# Designing a nanobody against a gamma-glutamylcyclotransferase family protein

The target, a gamma-glutamylcyclotransferase family protein: MHSPALAITRTPLVAVYGTLKQGLRNHHWLEGATFVGRDHLTTATLYDLGRYPGAKAEPSRGVEVEVYRVDAQILADLDRLEDYRVRAPASGMYDRAIHDTAFGPAWLYLYNPDVTGHPAIHEGAWQPAG

The starting nanobody, numbered sequentially along its chain: QLQLVESGGGLVQAGGSMRLSCAASRNVIDYIMGWHRQAPGKQRELVAKIFSSLTHYADSVKGRFTISRDNTKNTVYLQMNSLKVEDTAVYYCAAPRSFHADEYWGQGTQVTVSS

Structure prediction before any mutation:
């Protein structure tokens, strides 16, 4: 269980893989954060849910993330926007956990609901439907 | 459960100003409150959103429109300045709780900008 204030003391980094990425529809909620760089994580698989993706903590061949440095307020806002529930993390739409990146450990949002029947993305970036 | 009622629309000359209000039936502090609009024959499009201290605007309205909220009145406002004929649309208030939650919508208020 990690409140934003405690979570930031472990790492100020957040890895994003979906609609928060540069050029996508929710990126503006990262105003004030510092872009650190891109990485590919082998510790997560993405699932294409249509309007947005979800990550599961499952091995992959490397899914693309963007890493941002955030403060406690931005992380608190992201937690509410992703429906992360500090007191009951499995009950929200997303949980979050620390995954290693080339820039250090980063928070990664992990999709709680079942993904049966949705396409898996084992490598590269999630692309919004065109 | 959550009801949203828009008001403040009407007829205005190009270059003029208008303020829309969205009254919510209960506290909406945890909601992403937003304004969308739909012109005749066009798809509904996002105009502005507000959440906590954060705001976002469509490029077509940046610098002209301002979204704000008064949580003590459960009301969200859209101040529209320097109005253009292309701003003519039905304006809808919307309130999803998160990126993924079901959205609540109002019935809309007509804004007509005449030249």
């Amino acid at each position: 269980m990690h409140s934003p204030a405690l979570a930031i003391t472990r790492t100020p980094l957040v890895a994003v893989y979906g609609t928060l990425k540069q050029g996508l529809r929710n990126h503006h909620w990262l105003e004030g954060a510092t872009f650190v760089g891109r990485d590919h994580l082998t510790t997560a698989t993405l699932y294409d849910l249509g309007r947005y993706p979800g990550a599961k903590a499952e091995p992959s061949r490397g899914v693309e993330v963007e890493v941002y440095r955030v403060d406690a307020q931005i992380l608190a806002d992201l937690d509410r926007l992703e429906d992360y529930r500090v007191r009951a993390p499995a009950s929200g739409m997303y949980d979050r956990a620390i995954h290693d990146t080339a820039f250090g450990p980063a928070w990664l949002y992990l999709y709680n609901p079942d993904v049966t029947g949705h396409p898996a993305i084992h490598e590269g970036a999630w692309q919004p439907a065109g | 459960q959550l009801q949203l009622v828009e008001s403040g629309g009407g007829l205005v000359q190009a270059g003029g100003s208008m303020r829309l209000s969205c009254a919510a039936s209960r506290n909406v502090i945890d909601y992403i409150m937003g304004w969308h609009r739909q012109a005749p024959g066009k798809q509904r499009e996002l105009v502005a959103k507000i959440f906590s201290s954060l705001t976002h605007y469509a490029d077509s309205v940046k610098g002209r429109f301002t979204i704000s909220r008064d949580n003590t009145k459960n009301t969200v406002y859209l101040q529209m300045n320097s109005l253009k004929v292309e701003d003519t649309a039905v304006y809808y208030c919307a309130a999803p709780r998160s990126f993924h939650a079901d959205e609540y919508w109002g019935q809309g208020t007509q804004v007509t900008v005449s030249s």

Every structure and binding outcome here comes from computation, not from experiment.

## 1. S52G+T55A

What happens when S52G+T55A removes two hydroxyls from the binder's CDR2? Computed binding goes down, and the starting sequence remains the template. Neither version can be placed reliably on the target, so contacts offer no explanation.

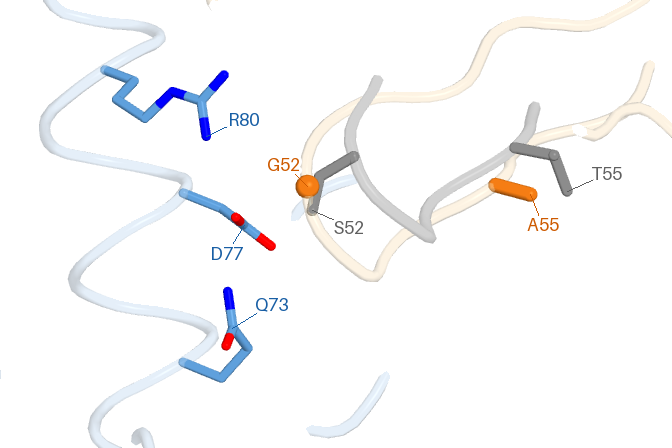
S52G+T55A near target Q73, D77 and R80, with old side chains gray, new ones orange and target residues blue. Each close-up shows one of several predicted models, with close polar atoms joined by dashes; a bond that most other predictions lack is treated as absent in the text.

## 2. L54K

How does L54K, adding a positive charge to CDR2, fare? It outperforms the template in silico and takes its place. A defined pose emerges, with K54 lying against target W29 and E31 and hydrogen-bonding to their backbone. Lysine probably suits this spot because it combines a greasy stem with a donor tip that leucine lacks.

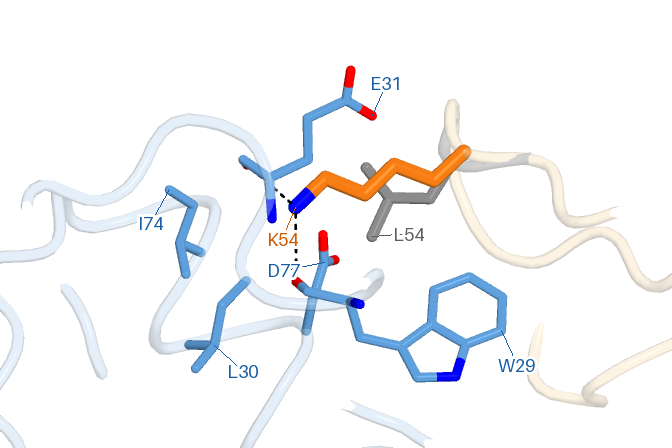
L54K beside target W29, E31 and D77.

## 3. S98N+H100Y

What do the larger side chains of S98N+H100Y do in CDR3? They bring a large predicted gain, and both are carried forward.

N98 keeps serine's contact with target L81 and also reaches D83. Y100, like histidine, meets target Y52, M93 and Y94 and hydrogen-bonds to E82, but now rests against E82 too. Meanwhile, binder K54 trades its bond to the target's W29 backbone for a salt bridge with D77. Fuller packing may explain the gain, though neither replacement can be credited alone.

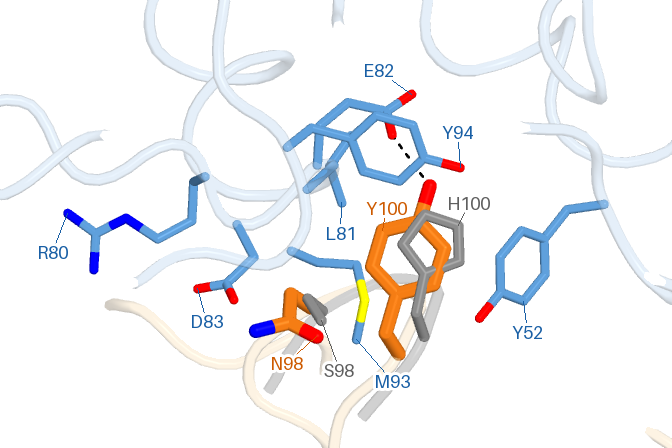
S98N+H100Y among target Y52, L81, E82, D83, M93 and Y94.

## 4. K54Y+Y100L

What if K54Y+Y100L adds a ring to CDR2 and takes one from CDR3? Computed binding falls sharply. No dependable pose remains, perhaps because tyrosine cannot reproduce lysine's salt bridge to target D77, or because leucine cannot supply the side-chain bond to target E82.

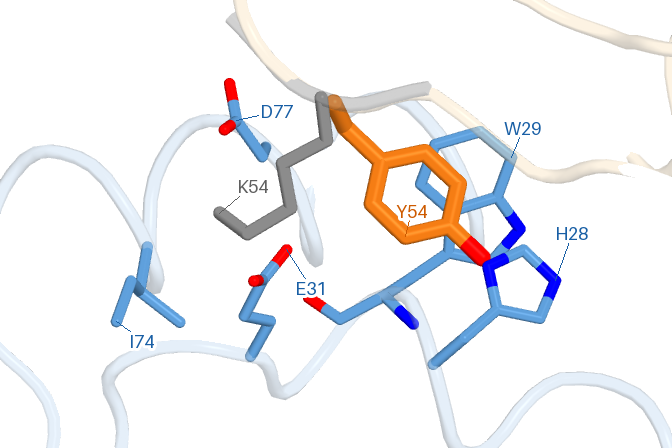
K54Y, laid onto the template's pose, near target W29, E31 and D77.

## 5. S52G+H56D

How does CDR2 respond to S52G+H56D? The design badly underperforms in silico. In the template, S52 hydrogen-bonds to target D77 and H56 leans on target H28. Losing the hydroxyl or the ring could matter, but the new pose is too uncertain to tell.

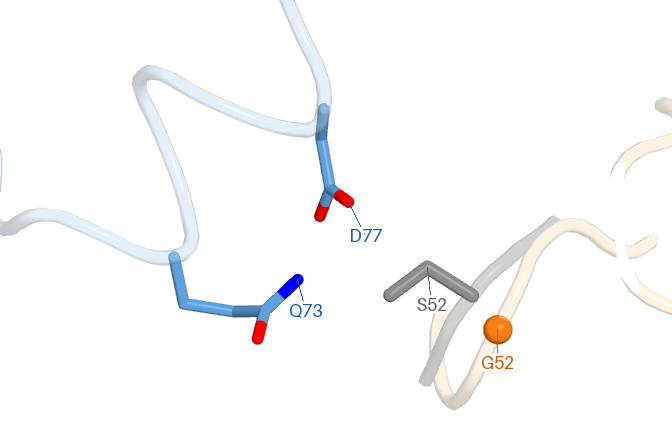
S52G, overlaid on the template's pose, with target Q73 and D77.

## 6. K54R+N98S

And K54R+N98S, which keeps a positive charge and restores a serine? It is predicted to diminish binding greatly. R54 still touches target W29 and bonds to the E31 backbone, but loses the D77 salt bridge and the packing against E31. S98 retains target L81 but not D83. Either retreat could be responsible.

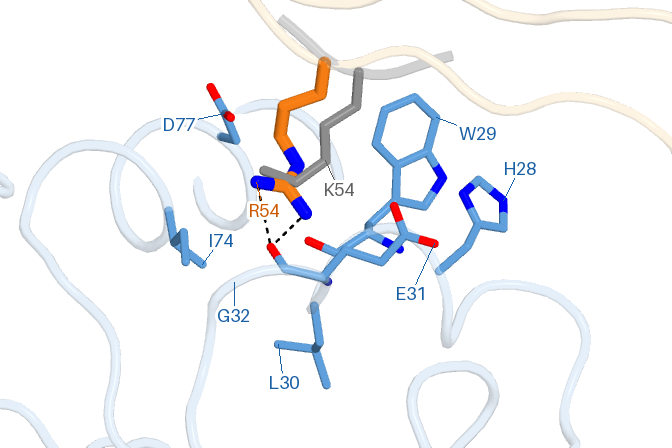
K54R near target W29, E31 and D77.

## 7. N98D

What follows when N98D turns a CDR3 amide into an acid? A large predicted loss. Residue 98 leaves target L81 and D83 for a salt bridge with R25 and a hydrogen bond to N26, while binder F99 loses target L20. Repulsion from the target's acidic E82 and D83 may push the loop out of place.

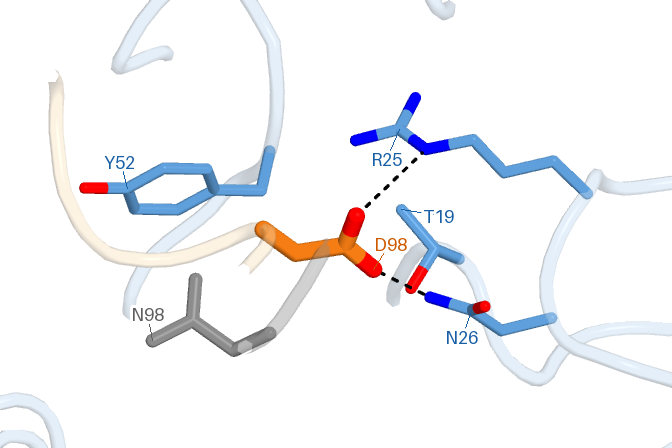
N98D near target R25 and N26, with the old binder laid onto the new pose.

## 8. N98T

What about N98T, which stays neutral and polar? Computed binding drops steeply. Threonine touches target D83 but gives up L81. Asparagine's longer reach and flat amide seem better shaped to span both.

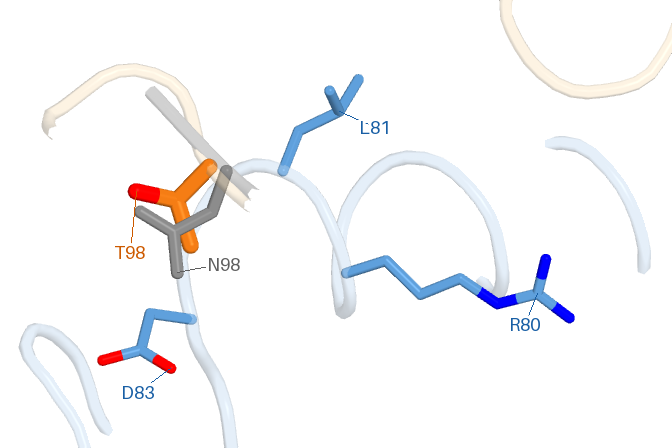
N98T beside target R80, L81 and D83.

## 9. I32T+F99I

Where does I32T+F99I, in CDR1 and CDR3, lead? To a heavy predicted loss. In the template, I32 contacts target W29 and L81, while F99 nestles among L20, N26, W29, L81 and E82, its backbone bonded to that of L81. The new design has no trustworthy pose, possibly because smaller side chains cover this largely hydrophobic patch poorly.

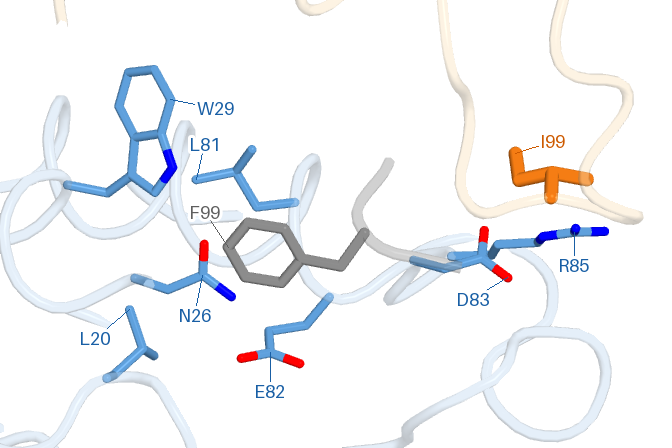
F99I, placed on the template's pose, among target L20, N26, W29, L81 and E82.

## 10. I32F

Suppose I32F puts a ring into CDR1: what then? The design strongly underperforms in silico. F32 lies against target R80 and L81 instead of W29 and L81, and binder K54 stops packing against target E31. The ring may be too bulky to sit where isoleucine does.

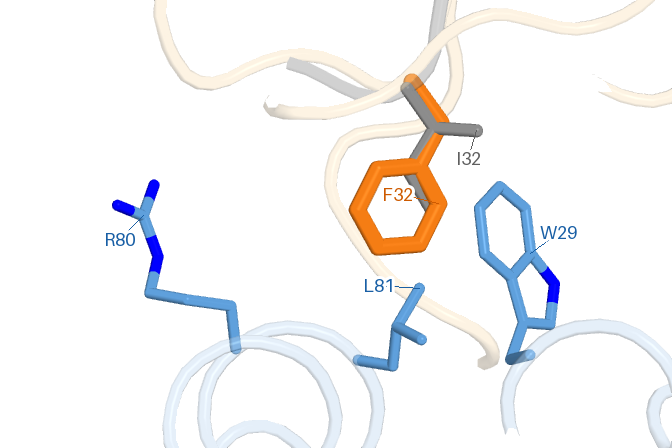
I32F with target W29, R80 and L81.

## 11. F99Q

How does F99Q, exchanging a CDR3 ring for an amide, compare? Computed binding goes far down. Glutamine hydrogen-bonds to target N26 and E82 and holds on to L81, but abandons L20 and W29. Binder I32 and F51 also lose target L81. New bonds from binder D30 and S52 to target R80 and Q73, respectively, apparently cannot repay the lost hydrophobic burial.

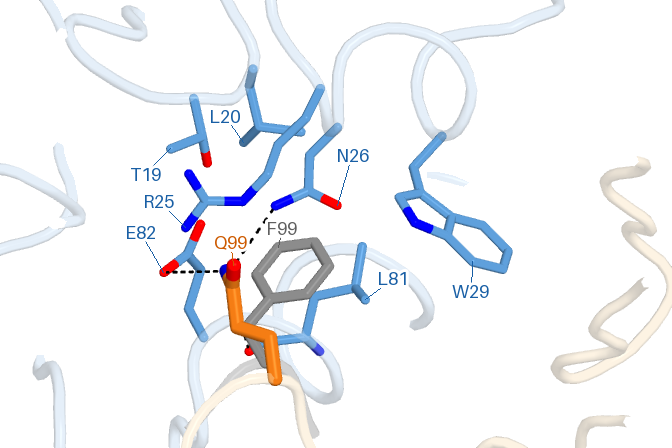
F99Q among target L20, N26, W29, L81 and E82.

## 12. D30N+P96A

What comes of D30N+P96A, which removes a CDR1 charge and a CDR3 proline? It is predicted to boost binding, and it becomes the template. D30's salt bridge and packing with target R80 give way to a hydrogen bond from N30, while residue 96 has no lasting target contact in either form. These contacts do not explain the gain. Alanine might let CDR3 relax, but the two effects cannot be separated.

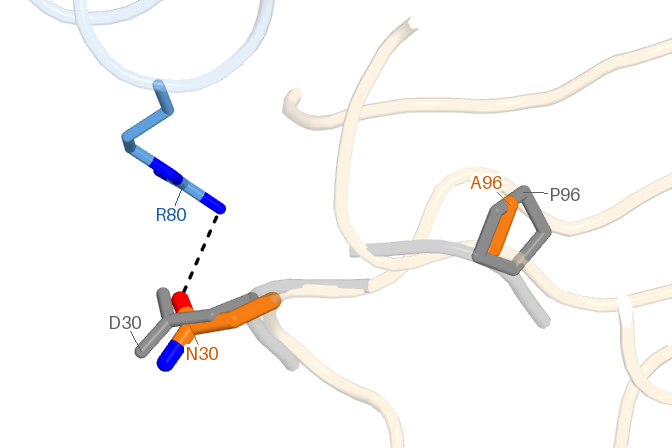
D30N+P96A, shown with target R80.

## 13. H56L+N98R

What is the effect of H56L+N98R, across CDR2 and CDR3? The predicted loss is large. L56 preserves the contact with target H28, but R98 leaves target L81 and D83 to bond with T19 and pair with E82. Binder F99 shifts from target L20, N26 and W29 toward Y52, although binder I32 picks up W29. The long arginine plausibly drags its neighbour out of position.

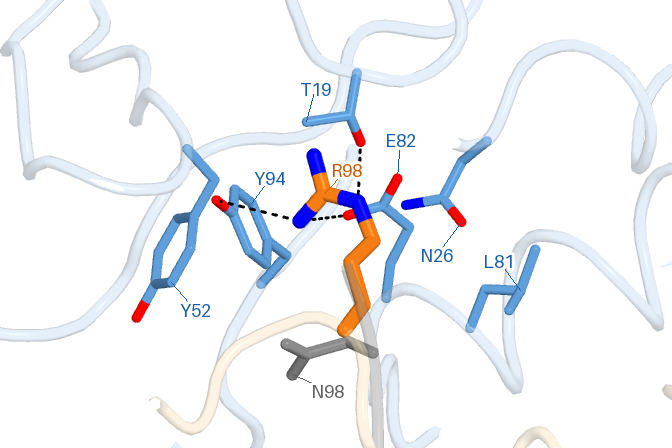
N98R near target T19, Y52 and E82, with the old binder laid onto the new pose.

## 14. S52T+F99E

How do an extra methyl and a new acid, S52T+F99E, turn out? Computed binding declines sharply. T52 only grazes target D77, where serine makes a hydrogen bond. E99 pairs with target R25 and bonds to N26, yet leaves L20 and W29. Binder I32 and F51 lose target L81, and binder K49 loses W29. Again, polar links seem a poor substitute for packing.

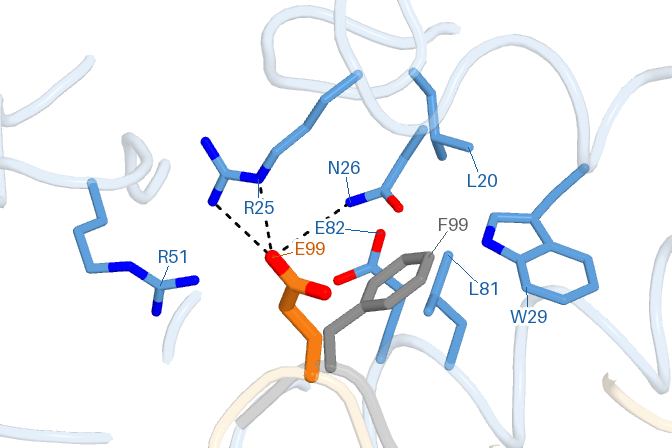
F99E near target L20, R25, N26, W29 and L81.

## 15. K54V+F99S

What if K54V+F99S shortens both side chains? The design underperforms by a wide margin in silico. V54 keeps only target W29, losing E31 and D77, and S99 keeps only the backbone bond to target L81. Binder I32 gains target W29, which appears too little to compensate.

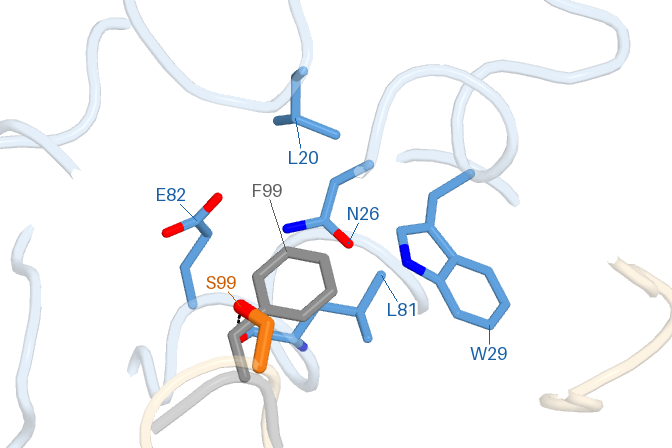
F99S among target L20, N26, W29, L81 and E82.

## 16. R97E

What does a charge reversal in CDR3, R97E, do? Computed binding is essentially unchanged, and the template keeps R97. Either side chain merely brushes target R80, which probably explains the indifference.

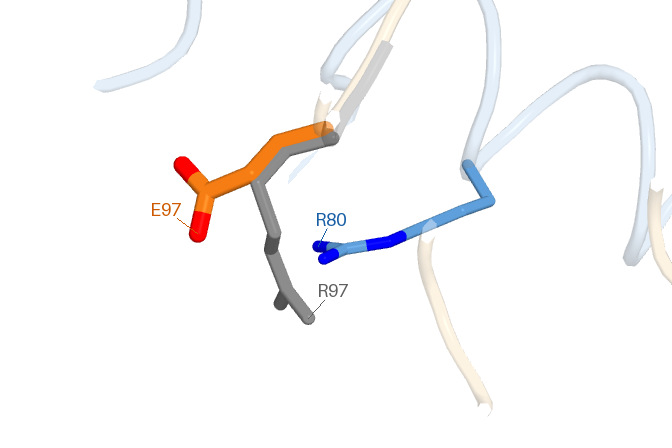
R97E near target R80.

## 17. H56V+Y100E

How does H56V+Y100E, replacing two rings, perform? It is predicted to diminish binding substantially. V56 still meets target H28. E100 keeps target Y52 and pairs with R25, but loses E82, M93 and Y94, while target W29 exchanges binder K49 for I32. An acid likely fits poorly on this aromatic and methionine surface beside E82, though H56V may contribute.

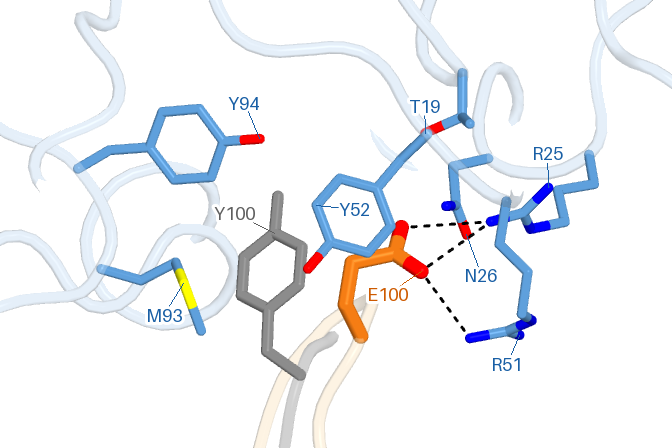
Y100E with target R25, Y52, M93 and Y94.

## 18. F51V+S52G

What results when F51V+S52G trims adjacent CDR2 residues? Computed binding goes down steeply. Valine retains target W29, R80 and L81 but not D77, and glycine loses serine's bond to that same aspartate, just skimming R80. Binder K54 and F99 also lose packing with target E31 and L20, respectively, suggesting that the loosening spreads.

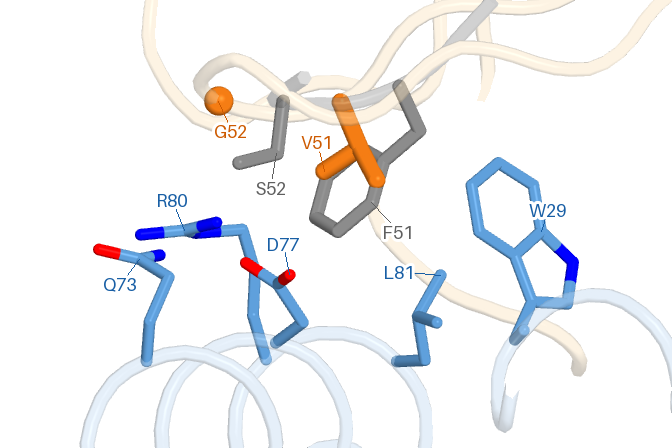
F51V+S52G against target W29, D77, R80 and L81.

## What this target wants

The best design is number 12, which carries D30N+L54K+P96A+S98N+H100Y and far outperforms the start in silico.

Its sequence: QLQLVESGGGLVQAGGSMRLSCAASRNVINYIMGWHRQAPGKQRELVAKIFSSKTHYADSVKGRFTISRDNTKNTVYLQMNSLKVEDTAVYYCAAARNFYADEYWGQGTQVTVSS

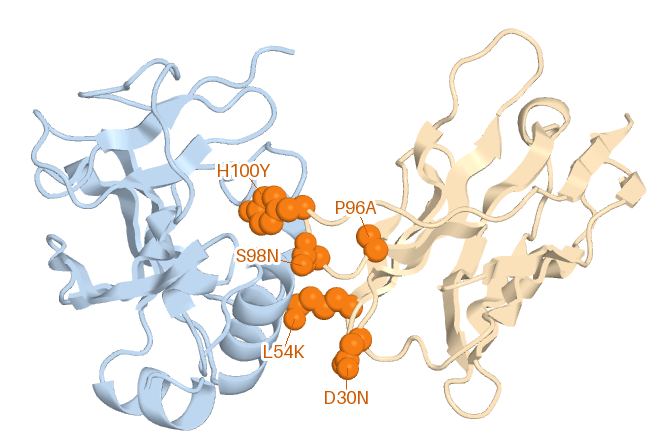
The final complex, with the target pale blue, the binder pale orange and side chains that differ from the start as orange spheres.

In CDR3, the predictions favor a neutral amide followed by two aromatics. N98 spans target L81 and D83, F99 covers the hydrophobic patch of L20, W29 and L81, and Y100 lies against Y52, M93 and Y94 while bonding to E82. In CDR1, they favor the moderately sized, hydrophobic I32 against target L81, with N30 bonding to target R80.

In CDR2, they favor aromatic F51 across the target's helical W29, D77, R80 and L81, the small hydroxyl of S52 at D77, and K54 linking D77 to the E31 backbone. Binder K49 and H56 add packing against target W29 and H28, respectively. Single replacements support the choices at 32, 54, 98 and 99, whereas the others rest on paired replacements or contacts alone.

The predictions disfavor charge at 98, polar side chains at 99, a bulky ring at 32 and combinations that remove Y100 or loosen the hold on target D77. New salt bridges and hydrogen bonds bought at the expense of the hydrophobic packing repeatedly come with a predicted loss.